# Reshaping a Minibinder Against the Protease Prp

A methionine on a β-strand offered two things to a binding partner: a flexible hydrophobic side chain and a backbone available for hydrogen bonds. It lay beside a helix, with acidic residues at either end of the site, on the ribosomal processing cysteine protease Prp from Erysipelotrichaceae. All the structures and binding outcomes described here were computed, and none was measured.

Target sequence: MIYVYLNQKDRQIGSVKITGHADSTTETLDLVCAEVSAVSVGILNAIDTLCEGSCLIQMESGFVSIEVQSNSDTLQIILKTLVIQLETIINTNKKYIKMIRREV

Starting binder, 85 residues: NALTLQEIIYIIVIIPHSNAIKILLRRRKRAKKKIKKAEEEGASEKEIKKLKKKLKSIESQLRDNIKERAKYIEKLKKSLEAQAN

This is the structural model for those sequences.
Amino acid sequence: MIYVYLNQKDRQIGSVKITGHADSTTETLDLVCAEVSAVSVGILNAIDTLCEGSCLIQMESGFVSIEVQSNSDTLQIILKTLVIQLETIINTNKKYIKMIRREV
Amino acid sequence: NALTLQEIIYIIVIIPHSNAIKILLRRRKRAKKKIKKAEEEGASEKEIKKLKKKLKSIESQLRDNIKERAKYIEKLKKSLEAQAN
Repeated sequence: MIYVYLNQKDRQIGSVKITGHADSTTETLDLVCAEVSAVSVGILNAIDTLCEGSCLIQMESGFVSIEVQSNSDTLQIILKTLVIQLETIINTNKKYIKMIRREV
Repeated sequence: NALTLQEIIYIIVIIPHSNAIKILLRRRKRAKKKIKKAEEEGASEKEIKKLKKKLKSIESQLRDNIKERAKYIEKLKKSLEAQAN
């Protein structure tokens, strides 16, 4: 099971954490993991390129973490794009991936 | 010849790890430069230790992605060898 942990305050994203997208026992879950990994790494590259130093970033097997340190409108657009892409994957893969939202 | 679905999945998993490695190599290079600059400018031991901790984290993440990528490359090689027989 893949979990997306989203922390928000006043519609601003404070952190995104993604777990459980490592190797699996089924081809369908393997495909969902690959989709999540591709989207996540692409967005992390965008943050590192367009908003260098704005986030604490971790990229490990089955674990991605983005924690906002220096917020900006550009960073929020990038993070909201990530959330929209993850929701797109969730919409057709509800058995394999869930989003957990927390207002802080 | 055509790839099996499982071989396509291995390739699709390999690609994000390759991209993560590229990003982490870039971050490692920048982290090393920051440490060198801080040492030349006489930064405190506490500041340098904090920067070195960040470098160690980047290197750990790099090792993890390299290991995971290698695992899927080996799975792909074995699958391709089985088809050739």

The binder's first helix ran along the target from E27, past A34 and V41, to D48 and E52. Its second helix met target residues Q58 to S61, including the methionine, M59. Each trial placed one or two mutations in the template, meaning the best binder up to that point.

## 1. A20V

The model suggested that A20V left affinity for the target far lower than before. Binder A20, in the first helix, had rested against target V41, and with valine there the binder could not be placed reliably. Valine branches close to the backbone, so it may have been too bulky for this spot. The starting design remained the template.

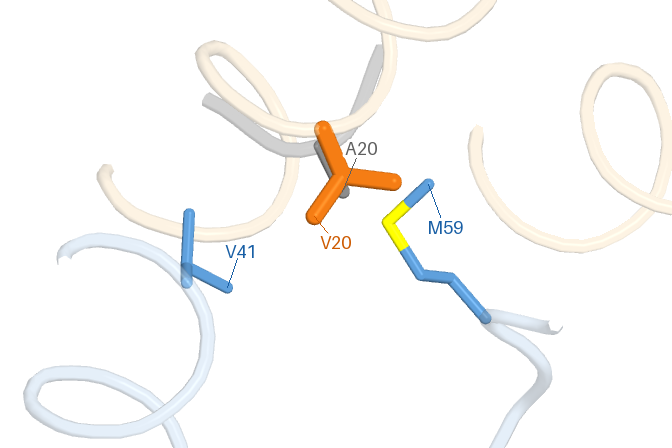
Binder mutation A20V, with the old side chain in gray, the new one in orange, and target V41 and M59 in blue. Throughout, dashed lines are the polar contacts of just the one model drawn; only those that persist from model to model count as bonds in the text.

## 2. L5V

When the binder took on L5V, the predicted result was essentially no change in binding. Binder L5, near the start of the first helix, had leaned on target E27, which the shorter valine only grazed. That contact apparently contributed little, and the mutation was not kept.

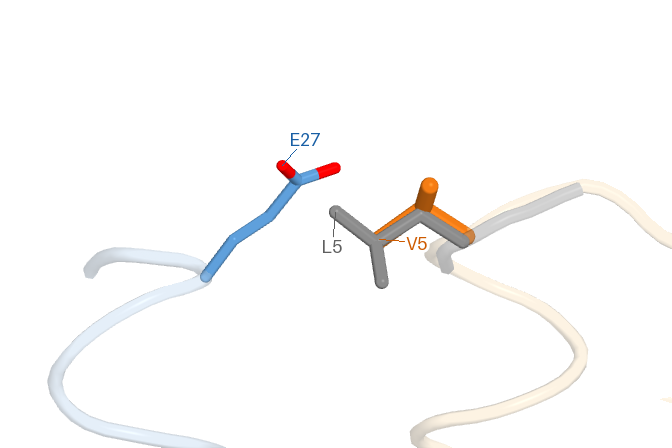
Binder mutation L5V beside target E27.

## 3. N19G and R27Q

With N19G and R27Q included, the binder was expected to outbind the template. Binder position 19 only brushed target V41, before and after. Further along the first helix, R27 had lain against target D48 and formed a salt bridge with it, whereas glutamine made only glancing contact with target D48 and I57.

Elsewhere, binder I23 gained packing against target L44 and D48, while binder A20 lost its packing with target V41, as did binder D64 with target S61. The helix may have settled into a better fit that outweighed the lost salt bridge, but neither mutation could be credited alone. Both entered the template.

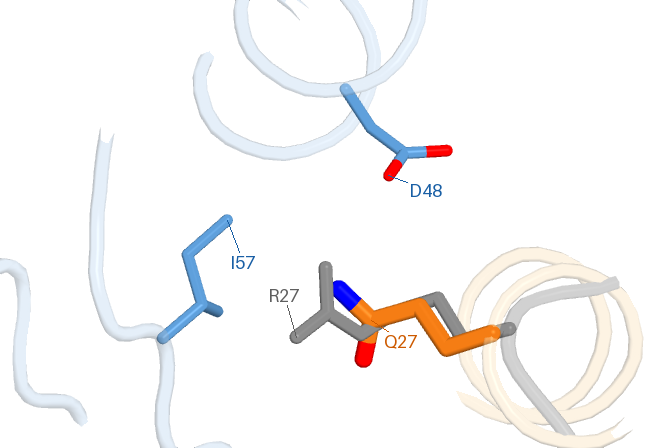
Binder mutation R27Q with target D48 and I57.

## 4. A20M

According to the model, A20M left affinity lower than before. In the new template, binder A20 sat against target M59. Methionine reached both target V41 and M59, but packing was lost between binder L5 and target E27, and between binder Q61 and target Q58. The longer side chain may have bought its local contact by levering other parts of the binder away. It was discarded.

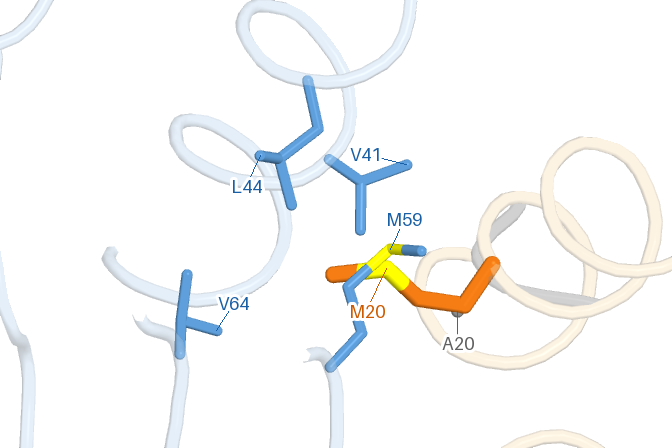
Binder mutation A20M among target V41, L44, M59 and V64.

## 5. Q6M

Giving the binder Q6M produced no real change in computed binding. Binder Q6, early in the first helix, had scarcely reached target E27, and methionine settled against it more fully. A nonpolar side chain probably had little to gain beside an acidic residue. The template kept Q6.

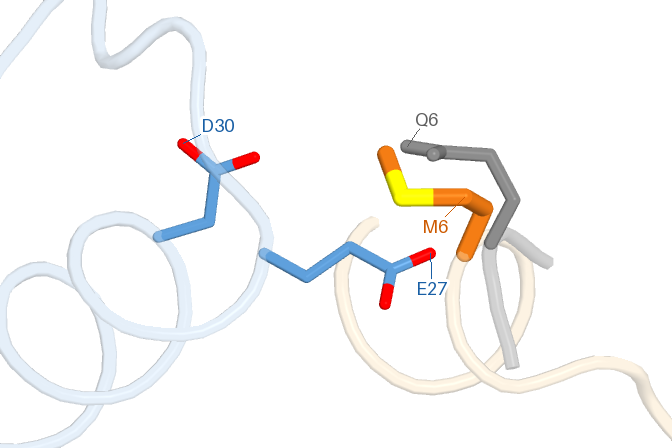
Binder mutation Q6M near target E27 and D30.

## 6. P16K and R26W

Carrying P16K and R26W, the binder was predicted to underperform the template by a wide margin. In the first helix, P16 had nestled against target S37 and A38, while R26 had hydrogen-bonded to target N45 and paired with the charge of target D48. The variant had no dependable bound arrangement.

Lysine may have crowded the target helix, and tryptophan could not supply arginine's positive charge. Either could have been responsible, and both were dropped.

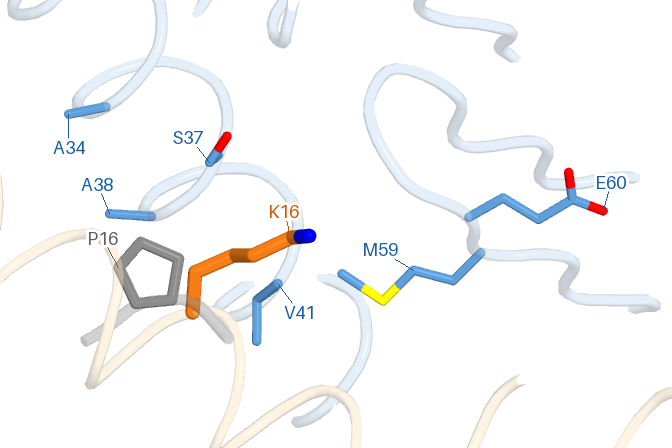
Binder mutation P16K with target A34, S37, A38, V41, M59 and E60.

## 7. I23K and D64Y

The model indicated that I23K and D64Y together left affinity much lower. Binder I23, in the first helix, had fitted among target L44, N45, D48 and M59. Binder D64, in the second, had hydrogen-bonded to the backbone of target S61.

No trustworthy complex emerged for the variant. Burying lysine's charge in a partly hydrophobic patch was one plausible cost and losing the aspartate's hydrogen bond another, but the trial could not separate them. Neither mutation was retained.

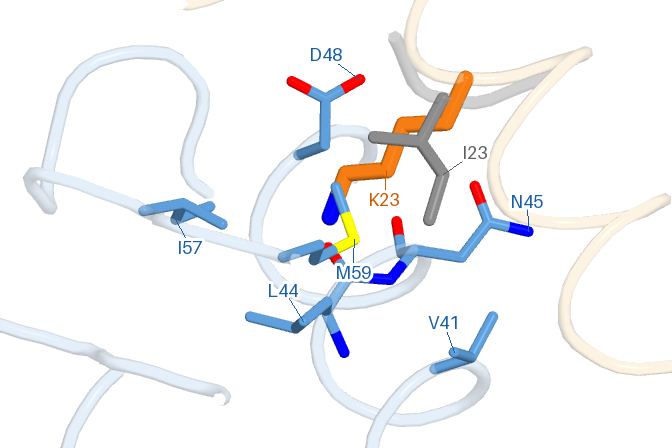
Binder mutation I23K, with the variant laid onto the earlier design's pose, among target V41, L44, N45, D48, I57 and M59.

## 8. L24A

Once the binder took on L24A, the result was a large predicted loss of binding. Binder L24, in the first helix, had pressed against target M59, and the alanine variant could not be positioned with any certainty. Alanine was probably too short to preserve that hydrophobic contact. Leucine stayed in the template.

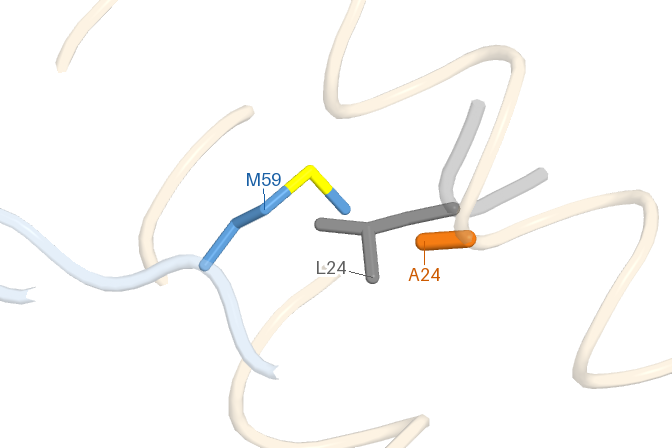
Binder mutation L24A beside target M59.

## 9. Q61K

With Q61K in place, the binder was expected to fall far behind the template. Binder Q61, in the second helix, had lain against target Q58 and E60 while hydrogen-bonding to the backbone of target M59. The lysine variant found no convincing placement.

A positive charge near target E60 might have looked attractive. However, glutamine's amide can both donate and accept hydrogen bonds, whereas lysine can only donate, which may have made it a poor partner for the strand. The mutation was rejected.

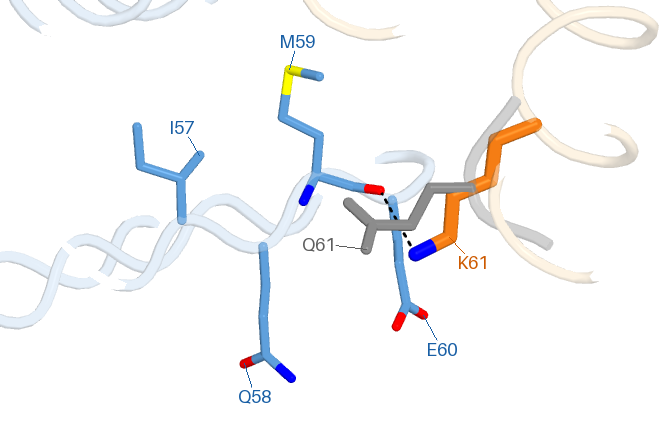
Binder mutation Q61K alongside target I57, Q58, M59 and E60.

## 10. L5Y

The model suggested that L5Y left affinity about where it was. Tyrosine rested on target E27 much as leucine had. Since neither a smaller nor a larger side chain had mattered, this end of the first helix appeared tolerant. The template was unchanged.

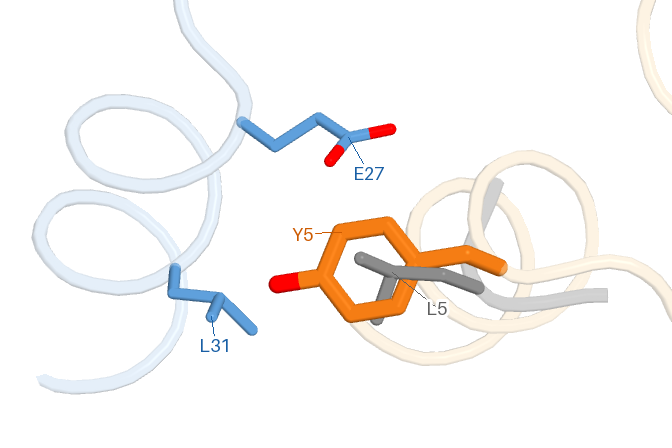
Binder mutation L5Y near target E27 and L31.

## 11. Q61A

Introducing Q61A brought a steep loss of modelled binding. Alanine had no side-chain group to replace glutamine's hydrogen bond to the backbone of target M59, and little bulk to offer target Q58 and E60. The binder's position again became uncertain. Taken with the lysine result, this pointed to a need for glutamine's particular reach and bonding, so Q61 stayed.

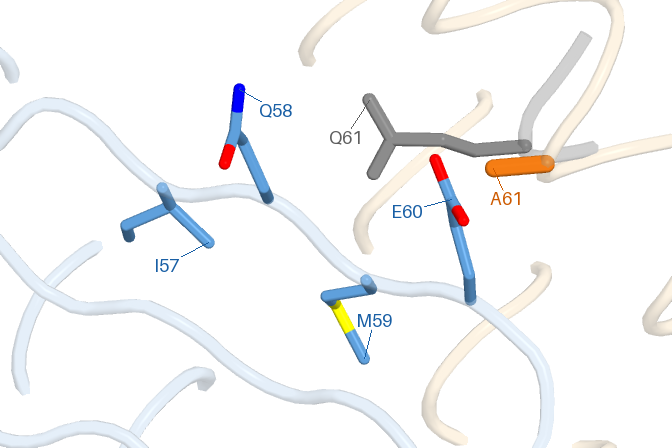
Binder mutation Q61A alongside target I57, Q58, M59 and E60.

## 12. A20L

As long as it carried A20L, the binder was predicted to trail the template badly. Binder A20 had tucked against target M59, but leucine yielded no reliable complex and was set aside. Valine, methionine and leucine had now all scored below alanine, which implied a shortage of room. Methionine may have done the least harm because its unbranched chain could bend out of the way.

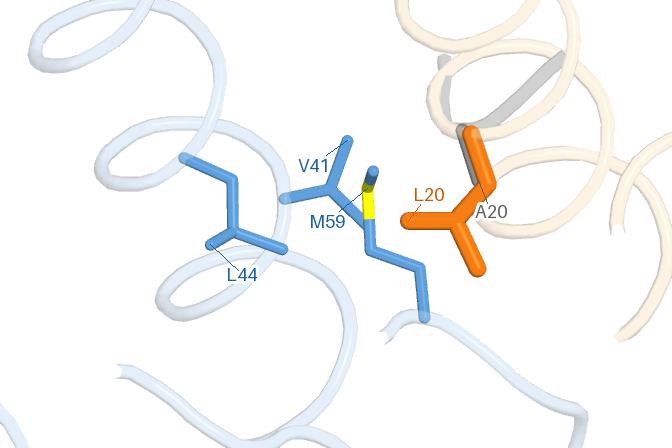
Binder mutation A20L among target V41, L44 and M59.

## 13. A20S and R30Y

In the model, A20S with R30Y left affinity far below the template's. Binder A20 had contacted target M59, and R30, further along the first helix, had formed salt bridges with target D48 and E52 while lying against the latter. No credible binding arrangement remained.

Serine is small but polar, so it may have suited the methionine poorly, and tyrosine removed a positive charge from an acidic patch. The blame could not be divided, and neither mutation went forward.

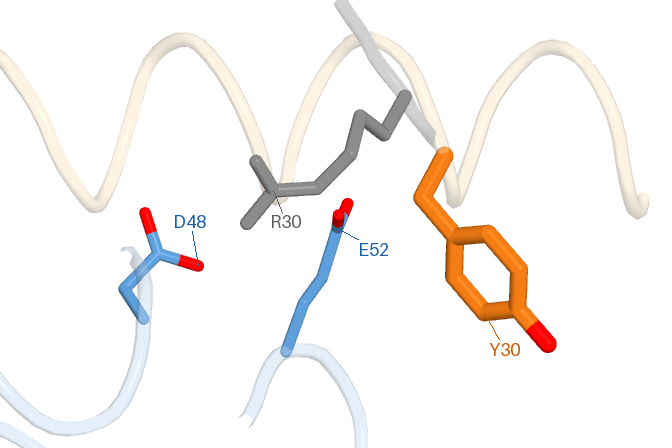
Binder mutation R30Y with target D48 and E52.

## 14. P16N

When the binder took on P16N, the predicted result was an improvement in binding. Asparagine preserved proline's contacts with target S37 and A38 and added a hydrogen bond to the backbone of target A34. Its compact amide offered a donor that proline lacks, which probably helped. Removing a proline from within the first helix may also have eased strain. P16N joined the template.

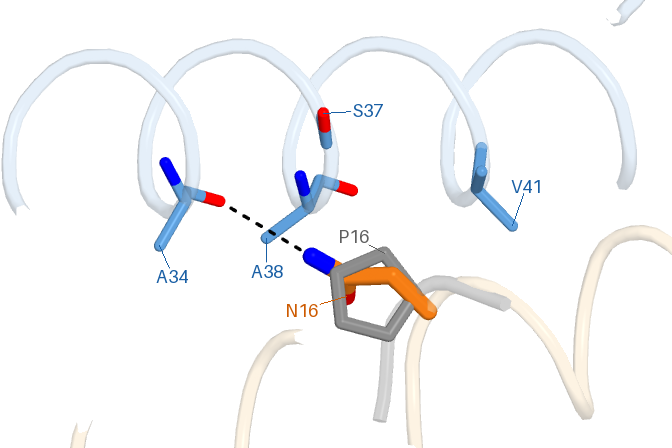
Binder mutation P16N with target A34, S37, A38 and V41.

## 15. Y72F

With Y72F included, the binder was expected to track the template closely. Binder Y72, in the second helix, had only skimmed target D23, and phenylalanine made no lasting contact with the target. The tyrosine hydroxyl seemed to add little at this edge of the site. The mutation was not adopted.

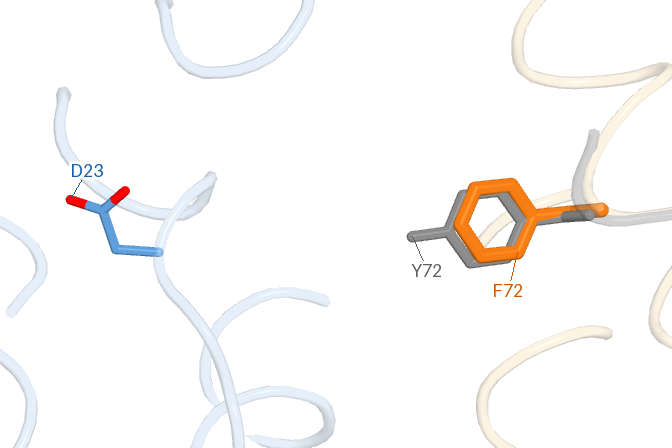
Binder mutation Y72F with target D23.

## 16. E68A

The model indicated that E68A left affinity roughly unchanged. Binder E68, in the second helix, had held its negative charge close to that of target D23. Alanine removed the pairing and lightly touched target S61, while binder D64 gained a hydrogen bond to that serine. These changes looked helpful, so the contacts did not explain the flat result. The template retained E68.

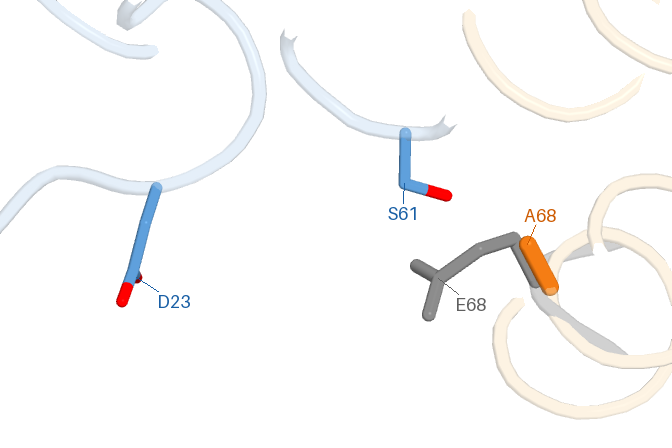
Binder mutation E68A near target D23 and S61.

## 17. L24F

Giving the binder L24F resulted in a loss of predicted binding. Where leucine had met target M59, phenylalanine met both target I57 and M59, and binder Q27 gained a hydrogen bond to target D48. However, binder I23 lost its packing against target M59, perhaps displaced by the ring. With alanine apparently too small and phenylalanine too large, leucine remained at position 24.

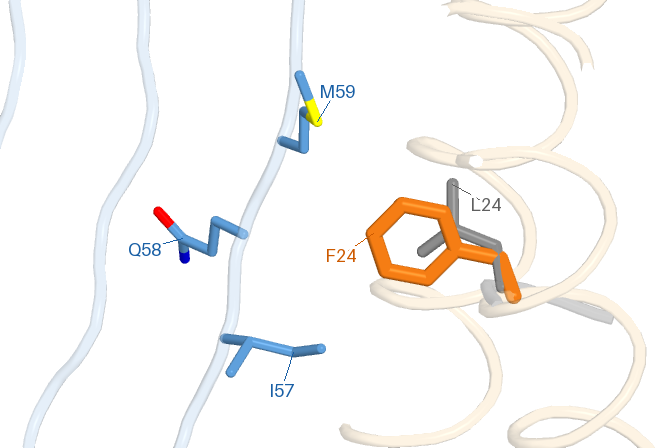
Binder mutation L24F beside target I57, Q58 and M59.

## 18. K54R

Carrying K54R, the binder was predicted to outbind the template. Binder K54, in the second helix, had made no persistent contact with the target. Arginine lay against target L56 and hydrogen-bonded to the backbone of target I57, probably helped by its longer reach and its flat, donor-rich guanidinium group. Binder Q27 also gained a hydrogen bond to target D48. K54R was carried forward.

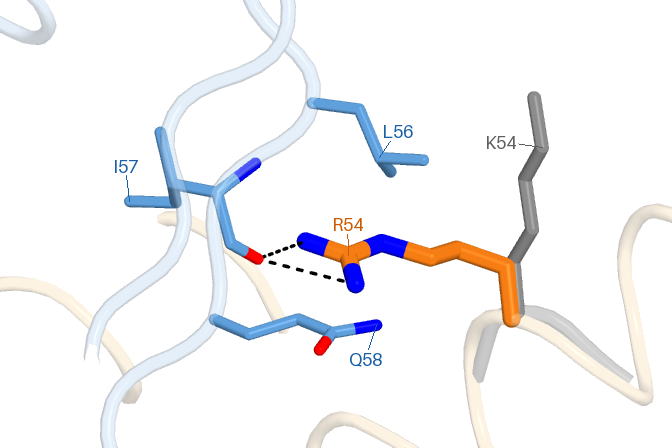
Binder mutation K54R with target L56, I57 and Q58.

## The final design

The best design combined N19G, R27Q, P16N and K54R. It was predicted to bind far better than the starting design, and its interface was modelled with confidence.

Final sequence: NALTLQEIIYIIVIINHSGAIKILLRQRKRAKKKIKKAEEEGASEKEIKKLKKRLKSIESQLRDNIKERAKYIEKLKKSLEAQAN

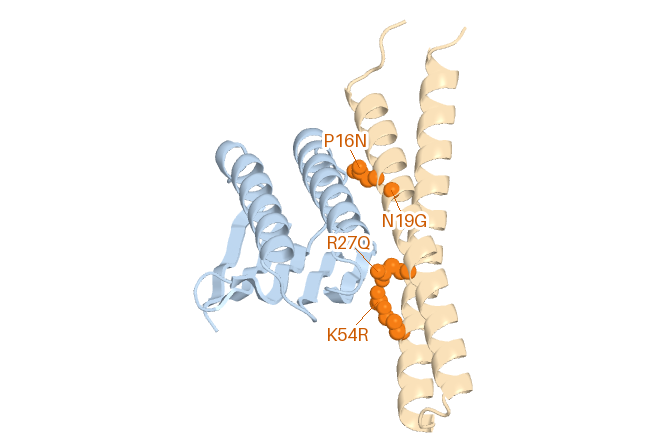
The whole final complex, with the target in pale blue, the binder in pale orange, and side chains that differ from the start as orange spheres.

## What this target wanted from a binder

The predictions favored a closely fitted hydrophobic center around target M59, made of a small alanine at binder position 20, isoleucine at 23 and leucine at 24. They disfavored extra bulk at 20 and either shrinking or enlarging 24, even where a larger side chain made new contacts. The case for I23 was less direct, since it was changed only in a pair.

Around that center, the predictions favored polar side chains able to hydrogen-bond to the target's backbone: glutamine at binder position 61 for target M59, asparagine at 16 for target A34, and arginine at 54 for target I57. Lysine was a poorer choice at both 54 and 61. Binder D64 and N65 also bonded to the target's backbone, though neither was tested alone.

The favored design faced target D48 and E52 with binder R26 and R30, and aromatic replacements for these appeared only in pairs with large predicted losses. Neutral glutamine at 27, together with glycine at 19, was preferred to the original pair, so not every salt bridge needed preserving. The mutations tried at peripheral binder positions 5, 6, 68 and 72 made little difference to predicted binding.